A surface that mixes aromatic rings with charged and polar groups sets a binder two tasks: covering the rings with closely fitting nonpolar side chains, and replacing the hydrogen bonds that polar groups lose when water is displaced. Heme oxygenase (staphylobilin-producing) 2, a bacterial heme-degrading enzyme, posed this problem for a nanobody.

The target sequence was: MFIAMNRFKIKLGCEQEFIDIWKGRDSYLNEVSGFQSFNLLQGATNEEYTLFSSHAVWESRAAFDAWTKSEAFRKAHANAGSRRDIYLGHPQLECFEAVI

The starting nanobody was: QVQLVESGGGMVQPGGSLRLSCAASGFTYSSYHDSWVRRAPGKGPEWVSTIQAYTGSIDYADSVKGRFTISRDNAKNTLYLQMNSLKPEDTALYYCAKGTLTPRPPKDYWGQGTQVTVSS

Here is the predicted structure of the unmutated complex.
């Protein structure tokens, strides 16, 4: 089991706008072998931002790799454009392989 | 502030070569799917090449295989596209992009583009 997480720091008051972006986007994952699940996770809020993480579960690292080279990946990214600047900095990728 | 700035475009004769650069600032170099995308006059975006930061995997569009080479210098946080054996159909505005490695990307990052013109 391989897990890819992207951490986003979202400016205060922009949380619902950020959530709505994700609800409005296609993933094309019904075409992708080895995909297991996706969730957008809302974390803690501090004085500057609310933490969010995308949480994608894959059968294996190889399945994640194959997806990043697929047309499904390119289609999902084709309309990933700039909207209002609701972000502090840029997303941080963290990947994990299950060991138990 | 995060920023992508392309350079290295220009005019070149068919068969010539150019090297495009994309300088990135404010990014962690290991977090993204780096791409070159081009837009020819009157056409929509055409994907050219990709290098994936996490795995190092490289891919090319069939139209450029064997002629173009994507690379990245992590120390300089700079993406490159070496373009050889250029053809008139390679004429386009070339953009670099950093794609978030997630199924439903809320935001990808793009530069303003650099013009490549191939004409005799």
């Amino acid at each position: 089991m391989f897990i890819a997480m992207n951490r986003f720091k979202i400016k205060l008051g922009c949380e619902q706008e950020f959530i709505d972006i994700w609800k409005g986007r296609d993933s094309y994952l019904n075409e992708v072998s080895g995909f297991q699940s996706f969730n957008l996770l809302q974390g803690a809020t501090n004085e500057e931002y609310t933490l969010f993480s995308s949480h994608a579960v894959w059968e294996s690292r190889a399945a994640f790799d194959a997806w990043t080279k697929s047309e499904a990946f390119r289609k999902a990214h084709a309309n990933a454009g700039s909207r209002r600047d609701i972000y502090l900095g840029h997303p941080q990728l963290e990947c994990f392989e299950a060991v138990i | 502030q995060v920023q992508l700035v392309e350079s290295g475009g220009g005019m070149v004769q068919p068969g010539g070569s150019l090297r495009l650069s994309c300088a990135a600032s404010g990014f962690t170099y290991s977090s993204y799917h780096d791409s070159w995308v081009r837009r020819a006059p009157g056409k929509g975006p055409e994907w050219v090449s990709t290098i994936q930061a996490y795995t190092g995997s490289i891919d090319y569009a069939d139209s450029v295989k064997g002629r173009f080479t994507i690379s990245r210098d992590n120390a300089k946080n700079t993406l490159y596209l070496q373009m050889n054996s250029l053809k008139p159909e390679d004429t386009a505005l070339y953009y670099c992009a950093k794609g978030t490695l997630t199924p439903r990307p809320p935001k990808d990052y793009w530069g303003q583009g650099t013009q490549v013109t191939v004409s005799s």

All structures and binding effects described here were computed, and none was measured. Residues are numbered sequentially along each chain, without an antibody numbering scheme. Each trial mutated the best nanobody so far, called the parent sequence, and was compared with it.

Trial 1 changed Pro103 to Ala and Lys107 to Ile in CDR3, the third binding loop. The starting nanobody could not be placed reliably on the target, so neither residue had known contacts. The variant ranked lower, and its equally unresolved placement offered no explanation.

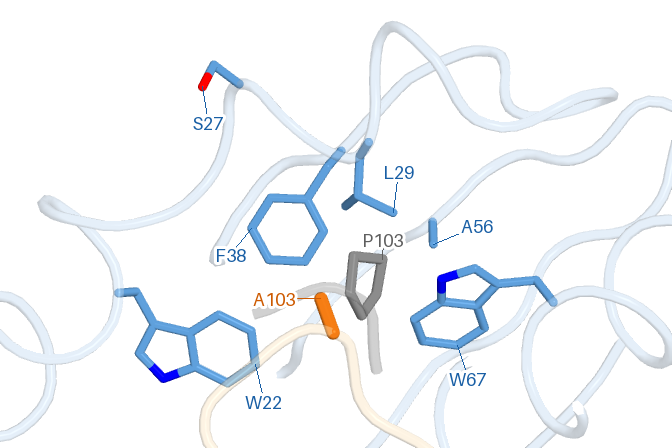
Pro103 to Ala near target Leu29, Phe38 and Trp67, with the old side chain gray, the new one orange and target residues blue. The close-ups each come from a single predicted structure, whose polar contacts are dashed; a bond that most other predictions lack is treated as absent in the text.

In trial 2, Ser31 to Tyr in CDR1 accompanied Pro105 to Asp in CDR3, again without known contacts. The predicted effect was negative, and the binding geometry remained uncertain.

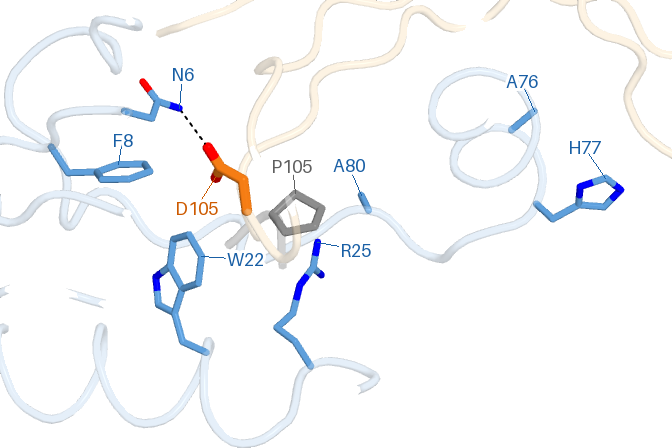
Pro105 to Asp, with target Trp22, Arg25 and His77.

Trial 3 paired Ser31 to Asp with Arg104 to Pro in CDR3, whose partners were likewise unknown. This combination ranked lower, with no dependable structure to suggest why.

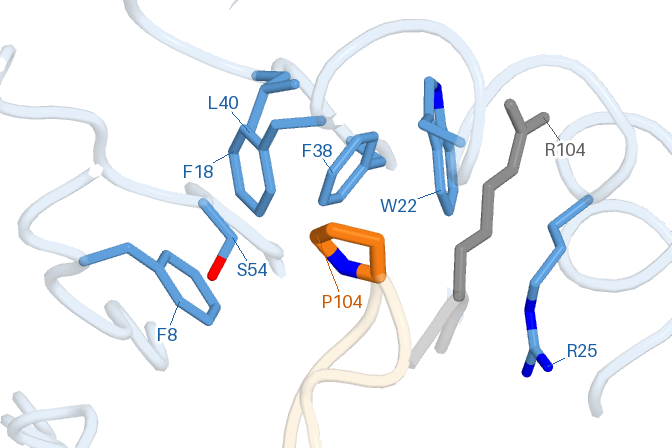
Arg104 to Pro, with target Phe8, Phe18 and Trp22.

Trial 4 made one CDR3 mutation, Gly99 to Ile, in the still unplaced nanobody. It ranked higher and became the parent sequence. The complex could now be modelled, with Ile99 resting against target Phe73 and His77. A branched hydrocarbon probably helped by covering these rings, and replacing glycine may also have steadied the loop.

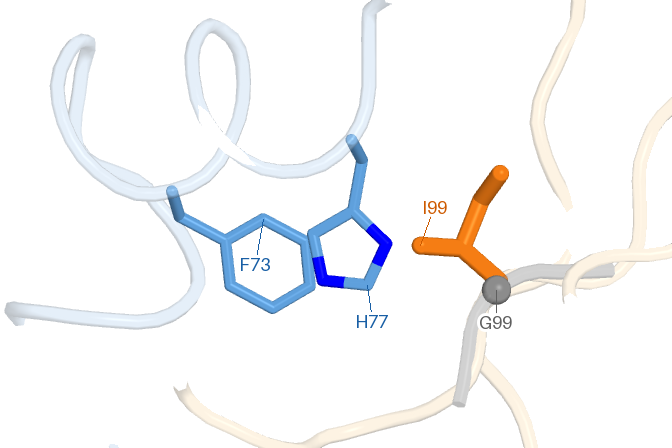
Gly99 to Ile, with target Phe73 and His77.

Trial 5 changed Asp108 to Val. This CDR3 aspartate had hydrogen-bonded to target His77 and lain against both it and Ala80. The predicted effect was strongly negative, and the nanobody lost its defined placement. Valine's side chain cannot hydrogen-bond, which suggested that the polar link mattered.

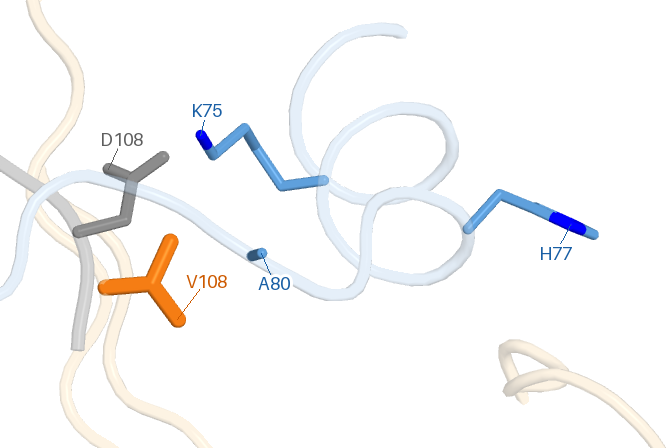
Asp108 to Val, with target Lys75, His77 and Ala80.

Trial 6 combined Ser31 to Met, at a contact with target Leu93, and Asp108 to Ser, at the link to target His77. The pair ranked far lower and gave no trustworthy complex. Serine may have lacked the reach or charge of aspartate, although Met31 could also have contributed.

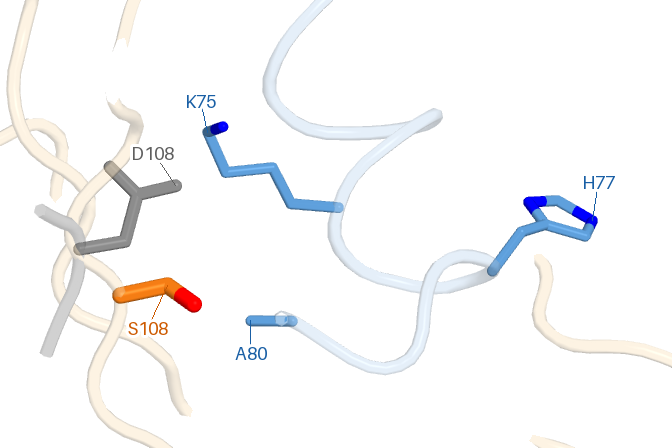
Asp108 to Ser, with target Lys75, His77 and Ala80.

Trial 7 changed Pro105 to Gln. The proline had touched target Ala76, His77 and Ala80, while its backbone hydrogen-bonded to target Arg25. The variant ranked lower. Its contacts could not be assigned, but a flexible polar side chain plausibly fitted less well than the compact ring.

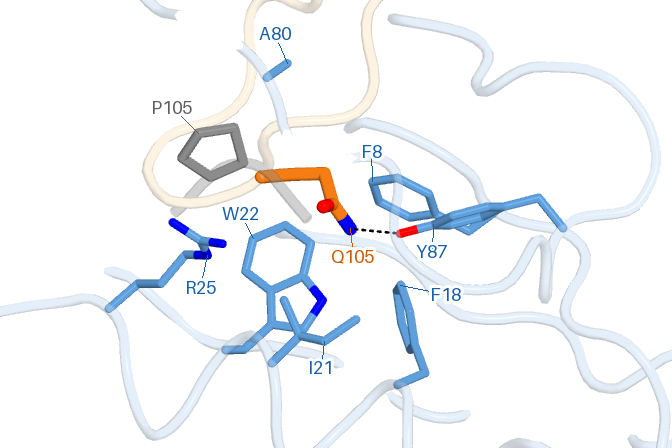
Pro105 to Gln, with target Trp22, Arg25 and Ala80.

Trial 8 introduced His33 to Gly in CDR1 and Pro103 to Ala. His33 had hydrogen-bonded to target Thr68 and touched Phe73, while Pro103 had nestled among target Leu29, Phe38, Ala56 and Trp67. A large negative effect was predicted, and no clear arrangement emerged. Both mutations removed atoms from the interface, so lost packing at either site was a possible cause.

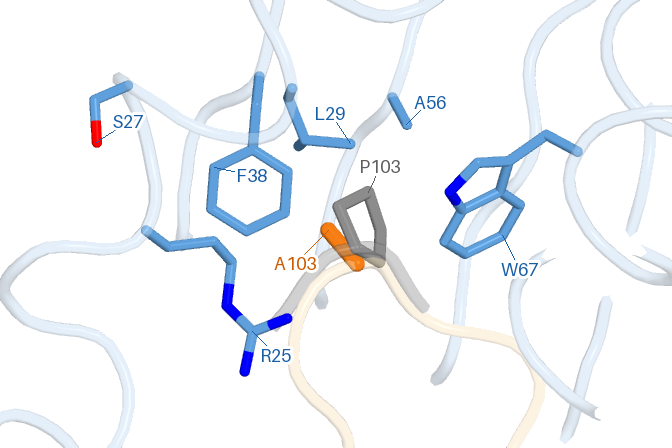
Pro103 to Ala, with target Leu29, Phe38, Ala56 and Trp67.

Trial 9 made Pro103 to Lys in that same pocket, along with Tyr109 to Phe, where CDR3 met target His90 and Pro91. The result ranked far lower and could not be positioned with confidence. Burying a charge among nonpolar residues was a likely cost, though the mutations were not tested separately.

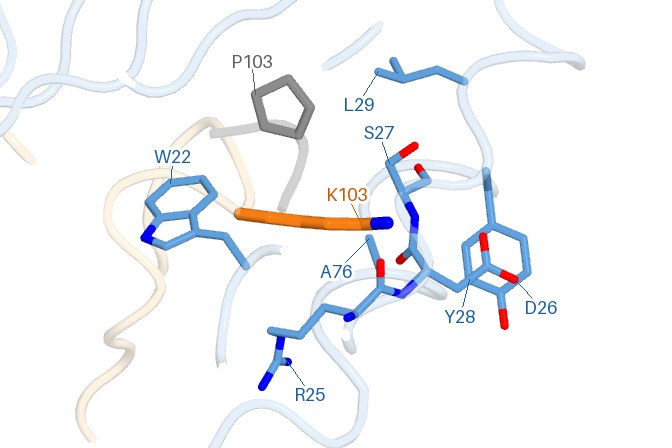
Pro103 to Lys, superimposed on the parent sequence's pose, with target Trp22, Ser27 and Leu29.

Trial 10 changed Pro106 to Gly, removing a CDR3 ring that had contacted target Phe8, Phe18 and Trp22. The ranking was essentially unchanged, and the parent sequence was kept. Gly106 lost that packing but retained a backbone hydrogen bond to target Tyr87. New contacts, from binder Thr102 to target Asn6 and binder Lys107 to target Pro91, may have offset the losses, which included CDR1 hydrogen bonds.

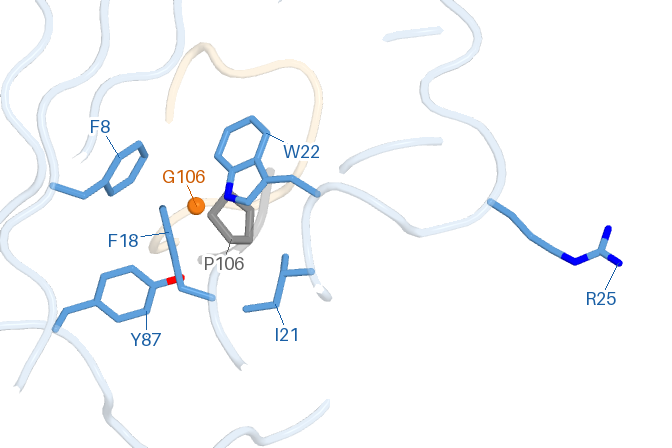
Pro106 to Gly, with target Phe8, Phe18, Trp22 and Tyr87.

Trial 11 joined Gly26 to Arg in CDR1 with Thr55 to Val in CDR2. The old residues had only grazed target His90 and Asp65, respectively. The predicted effect was negative. The variant's placement was doubtful, and such marginal contacts did not explain the decline.

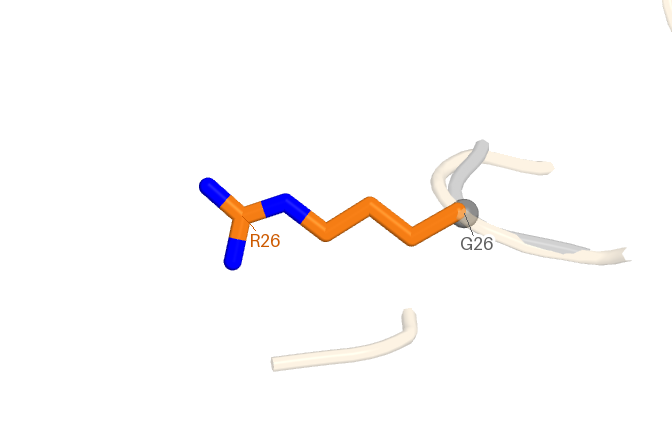
Gly26 to Arg, with no target residue close enough to be drawn.

Trial 12 changed His33 to Leu and, in CDR2, Tyr54 to Phe. The histidine had engaged target Thr68 and Phe73, and the tyrosine target Leu93 and Cys95. This variant ranked far higher, and both mutations were carried forward. Leu33 gave up the hydrogen bonds but stayed against target Phe73, while Phe54 met target Phe2, Arg61 and Cys95. CDR1 also gained contacts with target His90 and Gln92. The loops seemed better seated, although neither mutation could be credited alone.

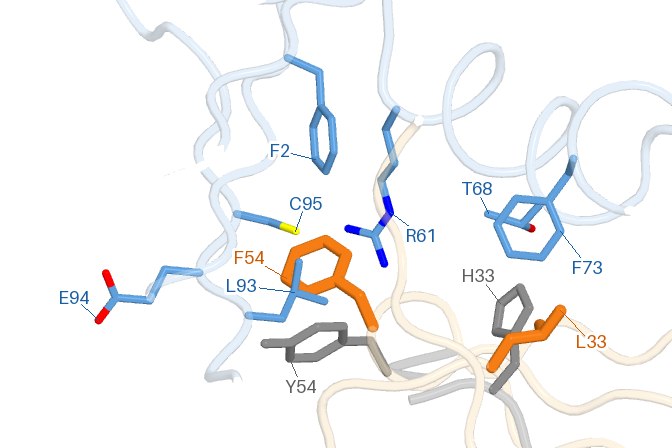
Tyr54 to Phe and His33 to Leu, with target Phe2, Arg61, Phe73 and Cys95.

Trial 13 tested Ser31 to Gly with Pro103 to Ser. Ser31 had touched target Gln92 and Leu93, hydrogen-bonding to the latter's backbone, and Pro103 had occupied its nonpolar pocket. The predicted effect was strongly negative, leaving no reliable geometry. Losing the hydrogen bond or putting a hydroxyl in the pocket could each have been responsible.

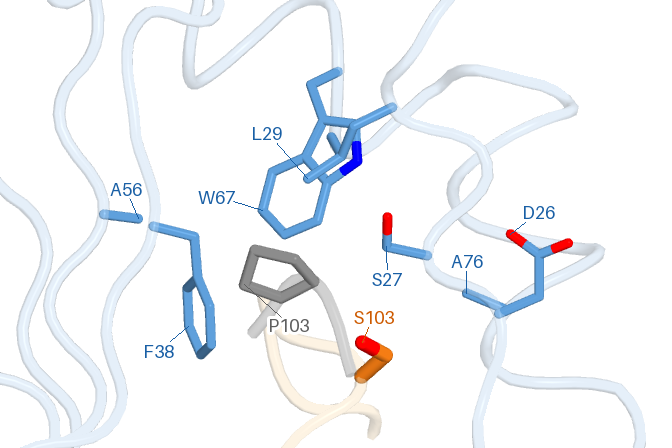
Pro103 to Ser, superimposed on the parent sequence's pose, with target Leu29, Phe38 and Trp67.

Trial 14 changed Ile58 to Asn at a CDR2 position that had just brushed target Lys69. It ranked lower. Asn58 kept that faint contact, while binder Tyr29 lost its packing against target His90. The local contacts gave no reason, so the effect may have been indirect.

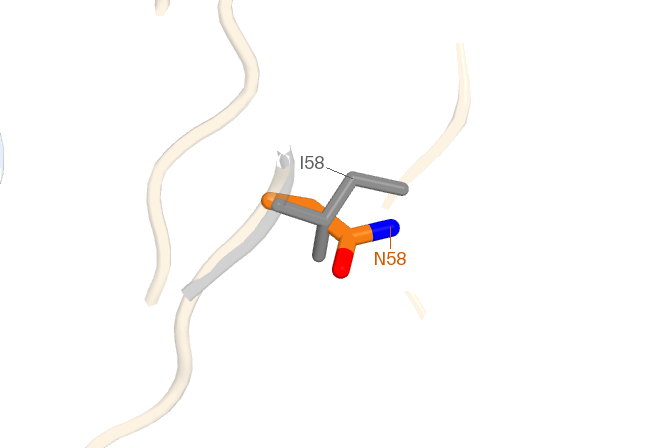
Ile58 to Asn, with no target residue near enough to appear.

Trial 15 made Ser31 to Gln, beside target Gln92 and Leu93, and Pro103 to Tyr, in the nonpolar pocket. Together they ranked far lower. Gln31 hydrogen-bonded to target His90 and Gln92 but lost Leu93. Tyr103 hydrogen-bonded to target Asp26 and Ser27 but no longer touched Ala56 or Trp67. The new bonds apparently did not repay the loss of fit here and elsewhere in CDR1.

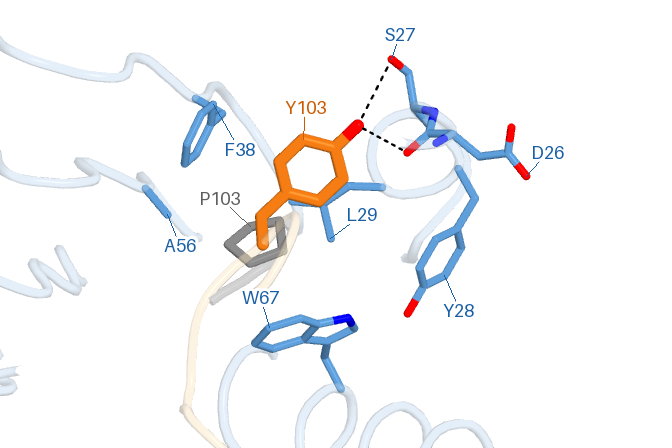
Pro103 to Tyr, with target Asp26, Ser27, Leu29 and Phe38.

Trial 16 changed Phe54 to Tyr and Asp59 to Asn, both in CDR2. Phe54 had contacted target Phe2, Arg61 and Cys95, while Asp59 had touched target Lys69 and formed a salt bridge with Arg74. The predicted effect was positive, making this the parent sequence. Both positions kept their packing partners, but the salt bridge disappeared. Binder Thr55 gained contact with target Arg61, and binder Pro105 with target Ala80. These adjustments may have outweighed the lost charge pair, though each mutation's share was unknown.

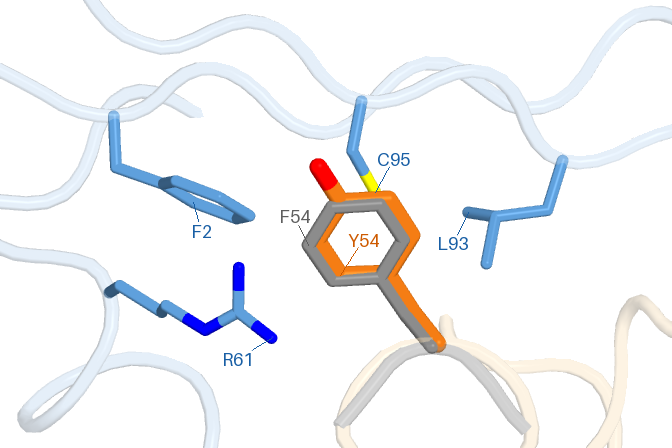
Phe54 to Tyr, with target Phe2, Arg61, Leu93 and Cys95.

Trial 17 combined Leu33 to Val with Ile99 to Pro. Both old residues had lain against target Phe73, and Ile99 also against His77. The variant ranked far lower. Pro99 kept those partners, but Val33 touched target Thr68 instead, and binder Ser31 lost its contacts with target Gln92 and Leu93. The shorter side chain or the constrained backbone may have shifted CDR1.

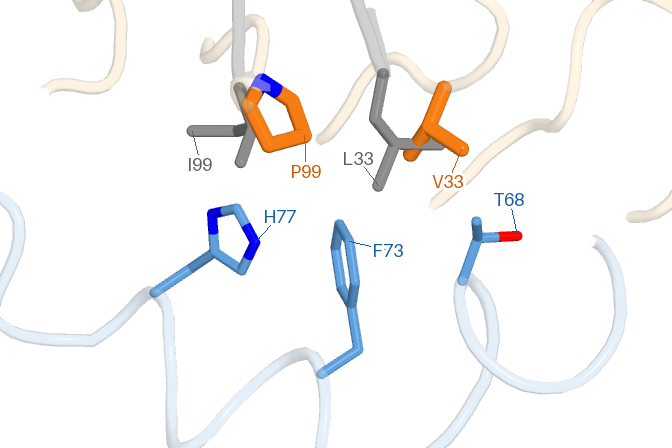
Ile99 to Pro and Leu33 to Val, with target Thr68, Phe73 and His77.

Trial 18 changed Asn59 to Ser, beside target Lys69, and Thr102 to Tyr in CDR3. The threonine had touched target Trp22 and used its backbone to hydrogen-bond to target His77. The predicted effect was large and negative, and the interface could no longer be defined. Crowding by the bulky tyrosine was plausible, but Ser59 could not be excluded as a cause.

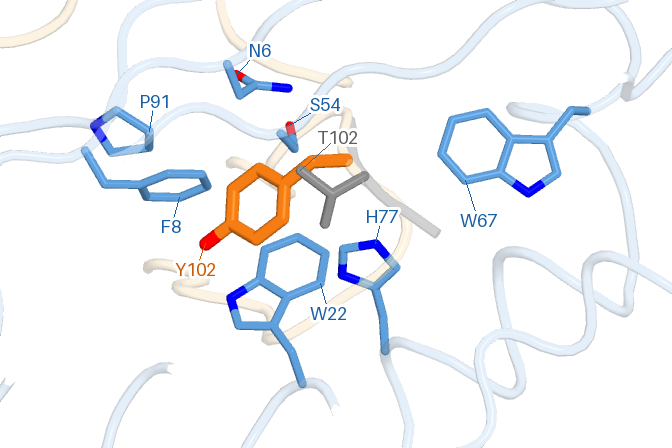
Thr102 to Tyr, with target Asn6, Trp22, Trp67 and His77.

The best design overall came from trial 16. It differed from the start by His33 to Leu, Asp59 to Asn and Gly99 to Ile, position 54 having returned to tyrosine. It ranked far higher than the start, and its interface was predicted with moderate confidence.

Its sequence was: QVQLVESGGGMVQPGGSLRLSCAASGFTYSSYLDSWVRRAPGKGPEWVSTIQAYTGSINYADSVKGRFTISRDNAKNTLYLQMNSLKPEDTALYYCAKITLTPRPPKDYWGQGTQVTVSS

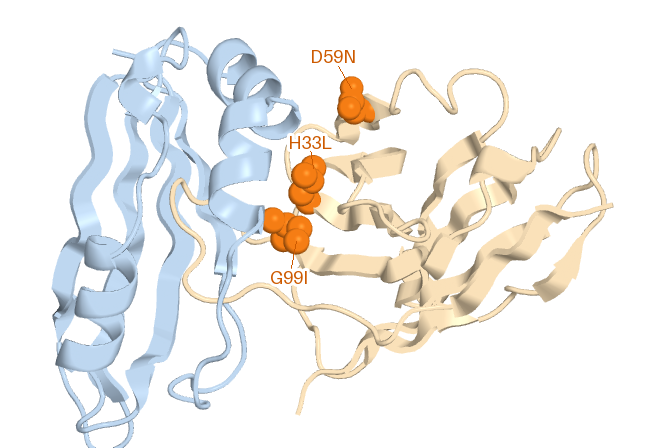
The final complex, with the target pale blue, the binder pale orange and side chains that differ from the start as orange spheres.

The predictions favored an interface centered on CDR3, with aliphatic side chains covering the target's rings. Binder Ile99 and Leu101, joined by Leu33 of CDR1, met target Phe73. Compact prolines suited binder position 103, among target Leu29, Phe38, Ala56 and Trp67, and position 105, beside target His77. Polar groups complemented this packing, with binder Asp108 hydrogen-bonding to target His77 and the small Ser31 to the backbone of target Leu93. In CDR2, the favored design had an aromatic ring at 54 and a neutral amide at 59.

The predictions argued against replacing binder Asp108, putting polar amides at 58 or 105, and, less directly, enlarging Thr102. Every variant altering Ser31 or Pro103 also ranked lower, although always with a second mutation present. Only the ring of Pro106 was removed without apparent cost. On the whole, the modelled target preferred snug nonpolar packing with well-placed hydrogen bonds to new polar contacts gained at the expense of fit.